# Designing a minibinder against Clostridium botulinum PyrR

An exposed strand edge poses a mixed chemical problem: its backbone offers hydrogen bonds, while the greasy and charged side chains around it call for different partners. The site on the bifunctional protein PyrR from Clostridium botulinum was such an edge, with a helix alongside. All structures and binding effects described here were predicted by computer, and none was measured in a laboratory.

Target sequence: MELKSTLLDDKAIKRTLIRISHEIIERNKGIEDIVLIGIKRRGYPLAQRIAEHIEGIEGSKVDVGYVDITLYRDDLTIVEKDPTVKSIDIETTIKDKKVILVDDVLYTCRTVRAAIDAVMDLDRPEGIQLAVLIDRGHKELPIRADYVGKNIPTSKNEVIKVMLNEIDGEDSVKIYDSIN

Starting 72-residue binder: HDDDDDDDARAGGLHLRLRILGFDLRFNANGVEYDREQVRRQLRRMPPEQAQRVARFVLRQAQRFLAWVRQQ

Co-folded model of the target and the binder:
Amino acid sequence: MELKSTLLDDKAIKRTLIRISHEIIERNKGIEDIVLIGIKRRGYPLAQRIAEHIEGIEGSKVDVGYVDITLYRDDLTIVEKDPTVKSIDIETTIKDKKVILVDDVLYTCRTVRAAIDAVMDLDRPEGIQLAVLIDRGHKELPIRADYVGKNIPTSKNEVIKVMLNEIDGEDSVKIYDSIN
Amino acid sequence: HDDDDDDDARAGGLHLRLRILGFDLRFNANGVEYDREQVRRQLRRMPPEQAQRVARFVLRQAQRFLAWVRQQ
Repeated sequence: MELKSTLLDDKAIKRTLIRISHEIIERNKGIEDIVLIGIKRRGYPLAQRIAEHIEGIEGSKVDVGYVDITLYRDDLTIVEKDPTVKSIDIETTIKDKKVILVDDVLYTCRTVRAAIDAVMDLDRPEGIQLAVLIDRGHKELPIRADYVGKNIPTSKNEVIKVMLNEIDGEDSVKIYDSIN
Repeated sequence: HDDDDDDDARAGGLHLRLRILGFDLRFNANGVEYDREQVRRQLRRMPPEQAQRVARFVLRQAQRFLAWVRQQ
């Protein structure tokens, strides 16, 4: 793969997540009964950062969980770096809660559909919203994000990589050209 | 580093960890591992209909995990 450009640096990611945090508060008229659920891998640290920003703004904690959607996929289009461990962590009730799924990149919507299945298997929330850092287009399902960091139309030969300090040791969003 | 590397110790490969509403369950080649007292305490505090939902959810995840393992 060949690097084309850096789309977001660390400061831009931070500003974007703060904006998304404010949008969540505004659209839900506060944070009562909100639960954030990160889609592993990178949706979880993003959800944790959003929860921290919301706590700073509202003064109250927001529950955060995560789901590994590998068990809900019907294909193998995502390559796992560590396929030996799968986990789901949802320590709060979600019944009648506003669940906000958090992911790094929205592409075909297959990952999001799997995450919705996981949530609905556990209980019935009041509703499910979606927050993504990047919407790169090419959706294959009638699903769209309620909160989008940046819309970056791509070709199918391009790959967007989100890097986060918690996992990758740096914060960046880069676009690559797939030469394979 | 978080606790999962030490606790999970790569103890023989594939496993599933579920942390759901106060339950902490680990499924691996040897079966299921859990804290019996923690489960008893949580079941006592939990409404019966919620306990049923959690049980169904856990069963579904275990079934999906076994299916995934067979594909590896």

The binder's first strand initially paired with target Lys86, Ile88 and Ile90, and its third helix lay against target Asp121, Leu122 and Asp123. Each candidate carried mutations in the binder and was compared with the current lead, the best design up to that point.

1. Leu21 to Gln came with Trp68 to Arg. Leu21, in the loop after the first strand, made backbone hydrogen bonds to target Ile90 and Glu91 and touched Thr92 and Thr93; Trp68, in the third helix, rested on target Thr70. Against the starting design, the pair was predicted to give a better binder, which became the current lead. Gln21 hydrogen-bonded to the backbone of target Thr92, and Arg68 to target Thr84, in a shifted pose. Polar side chains may have suited these threonine-rich patches, though neither mutation was tested alone.

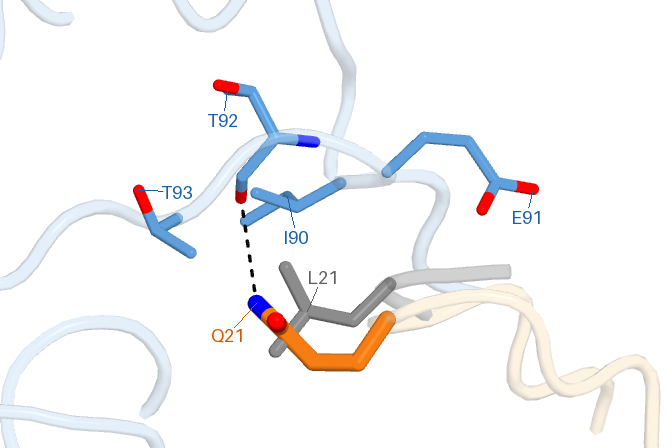
Leu21 to Gln beside target Ile90 to Thr93, with the old side chain gray, the new one orange and target residues blue. Each close-up shows one of several predicted models, with close polar atoms joined by dashes; the description keeps to bonds found in a majority of the models.

2. This candidate combined His15 to Phe, Leu16 to Phe, Arg60 to His and Arg68 to Met. His15 and Leu16 touched target Lys86 and Val85, respectively, Arg60 formed a salt bridge with target Asp121, and Arg68 bonded to target Thr84. The variant was predicted to be far less able to bind and was dropped. His60 kept a hydrogen bond but no salt bridge, and Met68 merely leaned on target Tyr72 and Thr84. Losing the arginines' polar contacts plausibly contributed.

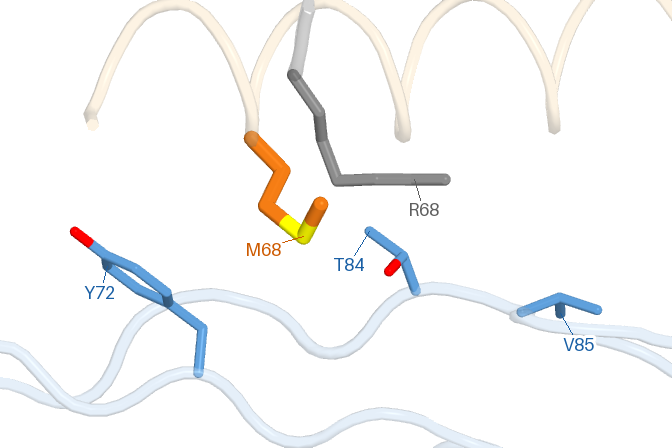
Arg68 to Met, with target Tyr72, Thr84 and Val85.

3. His15 to Phe was joined by Leu18 to Ile, Ile20 to Val and Asn30 to Asp. The first three positions touched target Lys86, Ile88 and Leu122, respectively; Asn30 had no steady partner. In the model, the variant engaged the target about as strongly as the current lead, which stayed. Ile18 and Val20 both met target Ile88, and Val20 still reached Leu122, so these conservative swaps probably preserved the hydrophobic patch.

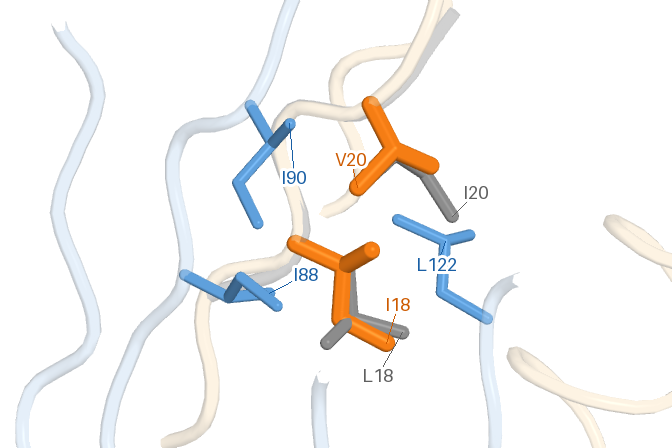
Ile20 to Val and Leu18 to Ile, with target Ile88, Ile90 and Leu122.

4. Leu18 to Ile was paired with Phe23 to Val. Leu18 lay against target Ile88, while Phe23, in the second strand, only grazed target Glu91. The predicted effect was a tighter hold, and both mutations were carried forward. Ile18 stayed on target Ile88, Val23 made no lasting contact, and a shifted pose brought binder Leu16 onto target Lys86. The benefit may have come indirectly, from how the strand settled.

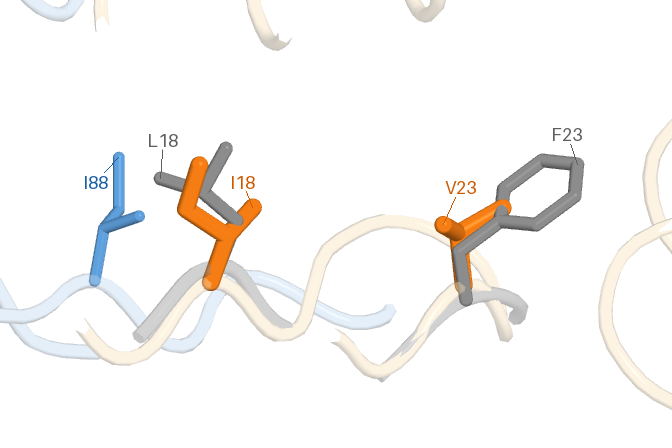
Leu18 to Ile and Phe23 to Val, with target Ile88.

5. The mutations were Asp2 to Asn, Arg19 to Lys, Arg60 to Ala and Arg68 to Ala. Asp2 had no steady partner, Arg19 formed salt bridges with target Asp89 and Glu91, Arg60 paired with target Asp121, and Arg68 now bonded to target Tyr72. Against the current lead, this was predicted to be a far poorer binder and was discarded. Lys19 kept only the bridge to target Asp89, Ala60 lost contact, and Ala68 offered no hydrogen bond. These polar losses probably added up.

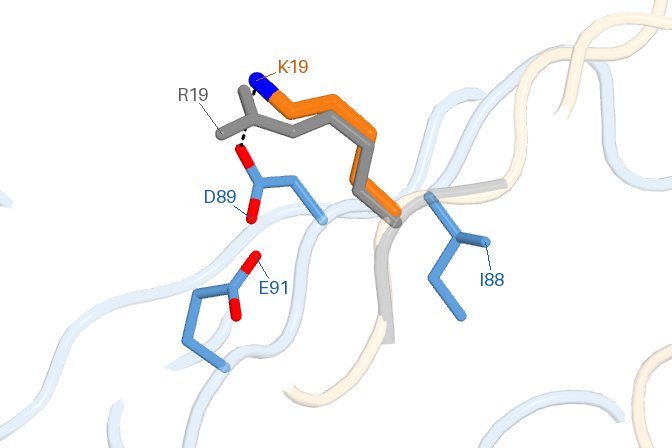
Arg19 to Lys, with target Ile88, Asp89 and Glu91.

6. His1 to Met accompanied Arg19 to Leu. His1 had no stable contact, whereas Arg19 supplemented its salt bridges with backbone bonds to target Ile88 and Ile90. The variant was expected to be much less able to bind and was set aside. Met1 brushed target Tyr107, and Leu19 lost both bridges and the backbone bond to target Ile88. A greasy side chain beside two acids likely unsettled the strand pairing.

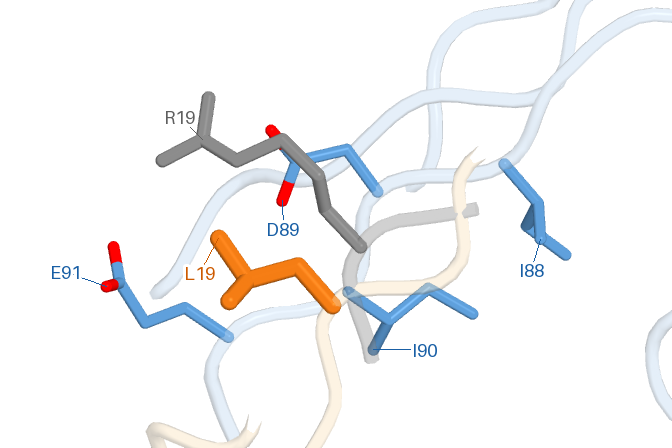
Arg19 to Leu, with target Ile88 to Glu91.

7. This candidate carried Asp2 to Ser, Asp7 to Glu, Asn28 to Tyr and Phe57 to Ala. Only Phe57, in the third helix, had steady contacts, spanning target Ile88, Asp121 and Leu122. The variant was computed to engage far less strongly than the current lead and was not kept. No reliable arrangement of the complex emerged. Removing the ring may have hollowed out the interface, although the other mutations could have contributed.

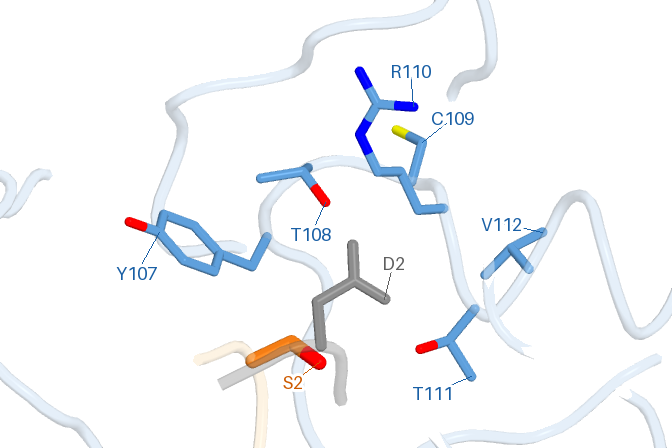
Asp2 to Ser, with target Tyr107 to Val112.

8. Arg19 to Asn came with Gln72 to Arg. Arg19 bridged target Asp89 and Glu91, while the terminal Gln72 had no regular partner. The predicted hold was looser, so the current lead stood. Asn19 preserved both backbone bonds and hydrogen-bonded to target Asp89, and Arg72 remained unengaged. A neutral amide seemed to replace only part of what a positive charge supplied at position 19.

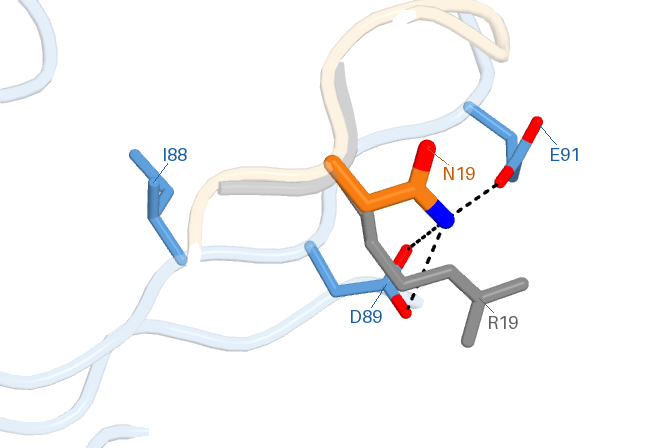
Arg19 to Asn, with target Ile88, Asp89 and Glu91.

9. Ile20 to Val and Phe57 to Arg altered two residues that both rested on target Ile88 and Leu122. Against the current lead, they were predicted to make a much poorer binder and were rejected. The complex could not be modelled with confidence. Since Val20 had been tolerated in candidate 3, the likelier cause was Arg57, which would bring a charge into a hydrophobic patch.

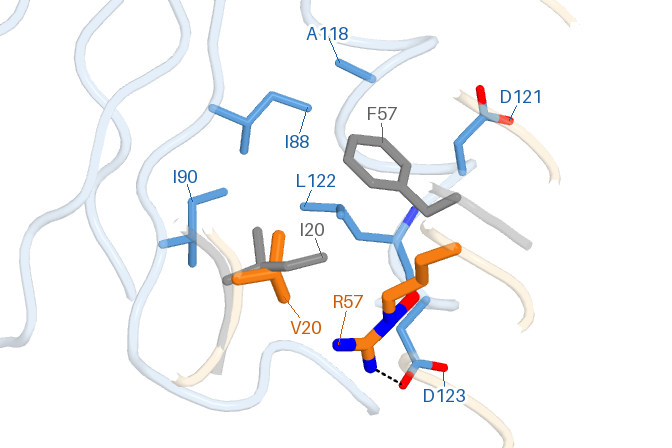
Phe57 to Arg and Ile20 to Val, with target Ile88, Ile90, Ala118 and Asp121 to Asp123.

10. Arg17 to Tyr, Arg53 to Trp, Phe57 to Asn and Gln71 to Trp were made together. Arg17 paired with the backbone of target Lys86 and Ile88, Arg53 bridged to target Asp123, Phe57 covered the hydrophobic patch, and Gln71 bonded to target Lys81. The variant was predicted to be far less able to bind and went no further. Its placement was too uncertain to assign contacts, but the result fitted a need for the ring at position 57.

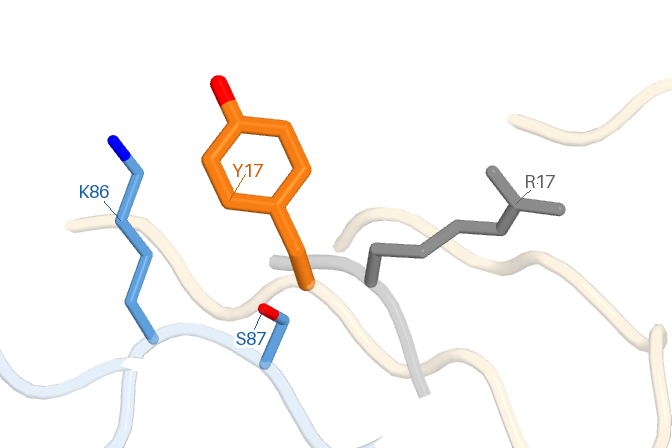
Arg17 to Tyr, with target Lys86 and Ser87.

11. This candidate combined Asp6 to Ala, His15 to Phe, Ile20 to Leu and Val54 to Ile. His15 skimmed target Lys86, Ile20 touched target Ile88 and Leu122, and the others lacked steady contacts. The variant was computed to engage more strongly and became the current lead. Leu20 additionally reached target Ile90, Phe15 settled on target Lys86, and Ile54 grazed target Leu122, while Ala6 stayed uninvolved. Fuller nonpolar packing probably helped, though no single mutation could be credited.

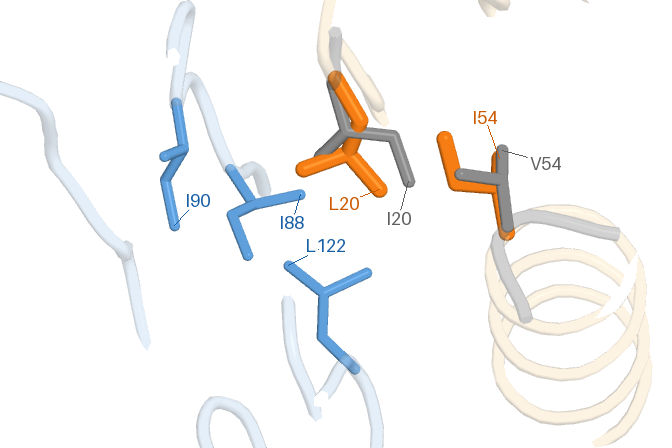
Ile20 to Leu and Val54 to Ile, with target Ile88, Ile90 and Leu122.

12. The mutations were Asp4 to Tyr, Leu16 to Lys, Arg19 to Asn and Phe57 to Asp. Asp4 had no steady partner, Leu16 touched target Val85 and Lys86, Arg19 bridged to target Asp89, and Phe57 now also reached target Ala118. Against the current lead, the prediction was a far poorer binder, and it was dropped. No dependable pose was found. Asp57 would put an acid near target Asp121 and nonpolar side chains, plausibly compounding the loss of Arg19.

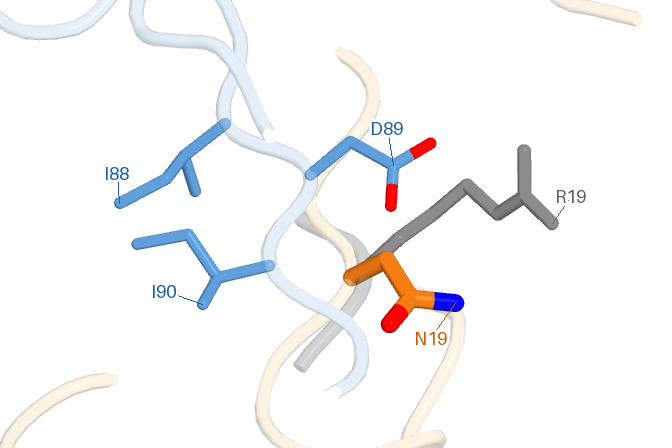
Arg19 to Asn, with the variant laid onto the earlier design's pose beside target Ile88, Asp89 and Ile90.

13. Three reversions, Ala6 to Asp, Ile18 to Leu and Arg68 to Trp, accompanied Gln21 to Val. Ala6 lacked a steady contact, Ile18 touched target Ile88, Gln21 lay on target Thr92 and Thr93, and Arg68 met target Thr70, Tyr72 and Thr84. The variant was expected to be much less able to bind and was discarded. Val21 kept only backbone bonds, Trp68 lost contact, and binder Leu20 slipped off target Ile90. Weakening both flanks of the interface may have shifted its center.

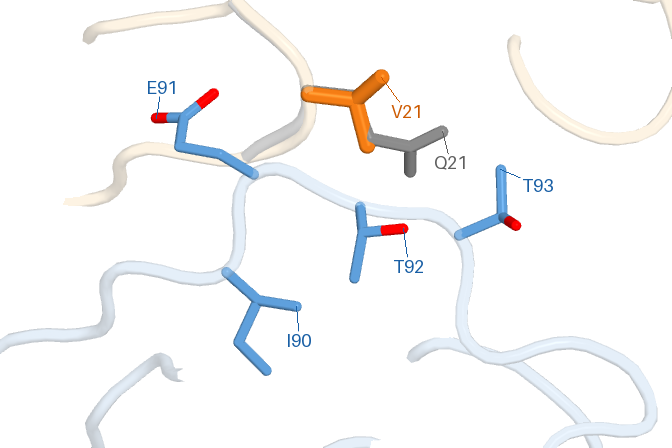
Gln21 to Val, with target Ile90 to Thr93.

14. Gln21 to Arg was paired with Arg68 to Glu. Gln21 touched target Thr92 and Thr93, while Arg68 lay on target Thr70 and Tyr72 and bonded to Thr84. In the model, the variant engaged far less strongly than the current lead, which was retained. Arg21 kept the same partners, and Glu68 traded target Thr70 and Thr84 for a hydrogen bond to Tyr72 and a salt bridge with Lys81. These contacts did not explain so large a decline.

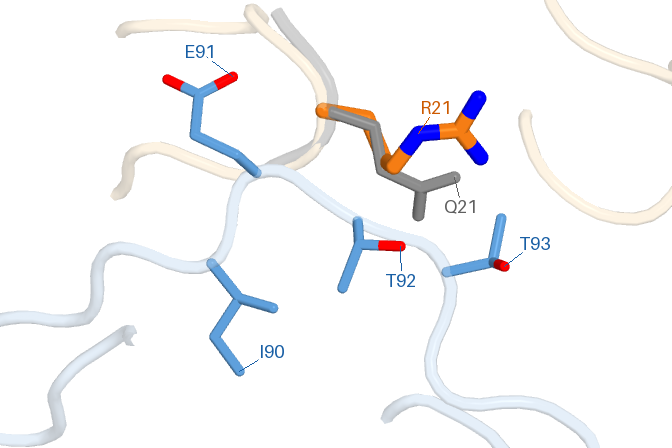
Gln21 to Arg, with target Ile90 to Thr93.

15. His1 to Asp came with Arg68 to Tyr. His1 by now rested on target Asp103 and Thr111 and paired with the backbone of Val105; Arg68 still bonded to target Thr84. The predicted hold was looser, and neither mutation was kept. Asp1 made backbone bonds but sat close to the like charge of target Asp104, and Tyr68 touched only target Tyr72. Repulsion, the lost hydrogen bond or both may have been responsible.

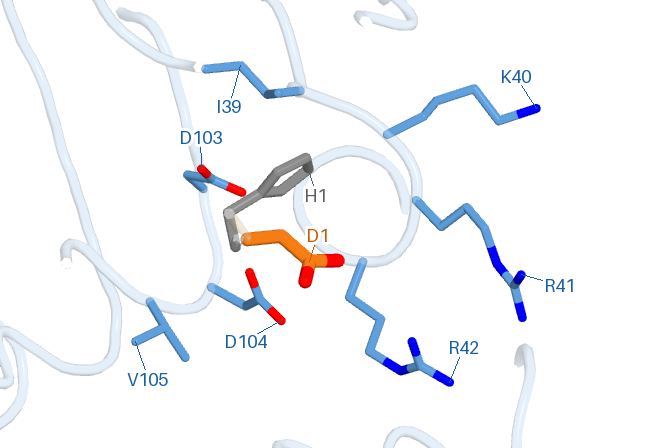
His1 to Asp, with target Ile39 to Arg42 and Asp103 to Val105.

The best design overall was candidate 11, predicted to bind far better than the start. It carried Asp6 to Ala, His15 to Phe, Leu18 to Ile, Ile20 to Leu, Leu21 to Gln, Phe23 to Val, Val54 to Ile and Trp68 to Arg.

Final sequence: HDDDDADDARAGGLFLRIRLQGVDLRFNANGVEYDREQVRRQLRRMPPEQAQRIARFVLRQAQRFLARVRQQ

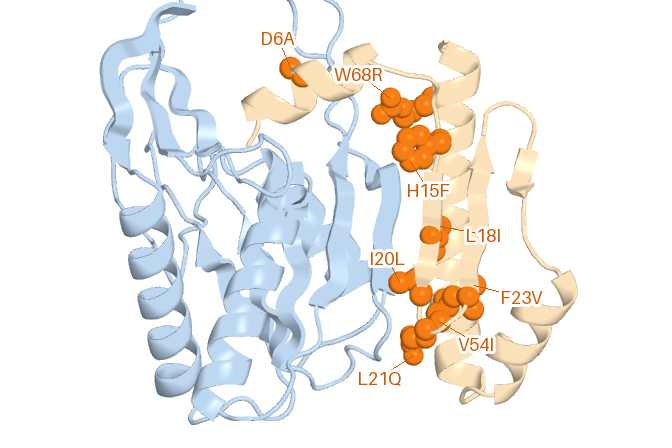
The whole final complex, with the target pale blue, the binder pale orange and side chains that differ from the start as orange spheres.

The predictions favored a binder whose residues 17, 19 and 21 paired backbone to backbone with target Lys86, Ile88 and Ile90. Beside that seam, they favored nonpolar Ile18, Leu20 and Phe57 over the patch formed by target Ile88, Ile90 and Leu122, with Phe15 and Leu16 covering target Val85 and Lys86. Around the rim, binder Arg19, Arg53 and Arg60 matched target Asp89, Asp123 and Asp121, respectively, while Gln21 and Arg68 suited the threonine-rich flanks.

The predictions disfavored small, polar or charged replacements for Phe57, the loss of arginine at binder positions 19, 60 or 68, and possibly an acid beside target Asp104. Because every candidate carried several mutations, these preferences remained inferences, best supported where different combinations agreed.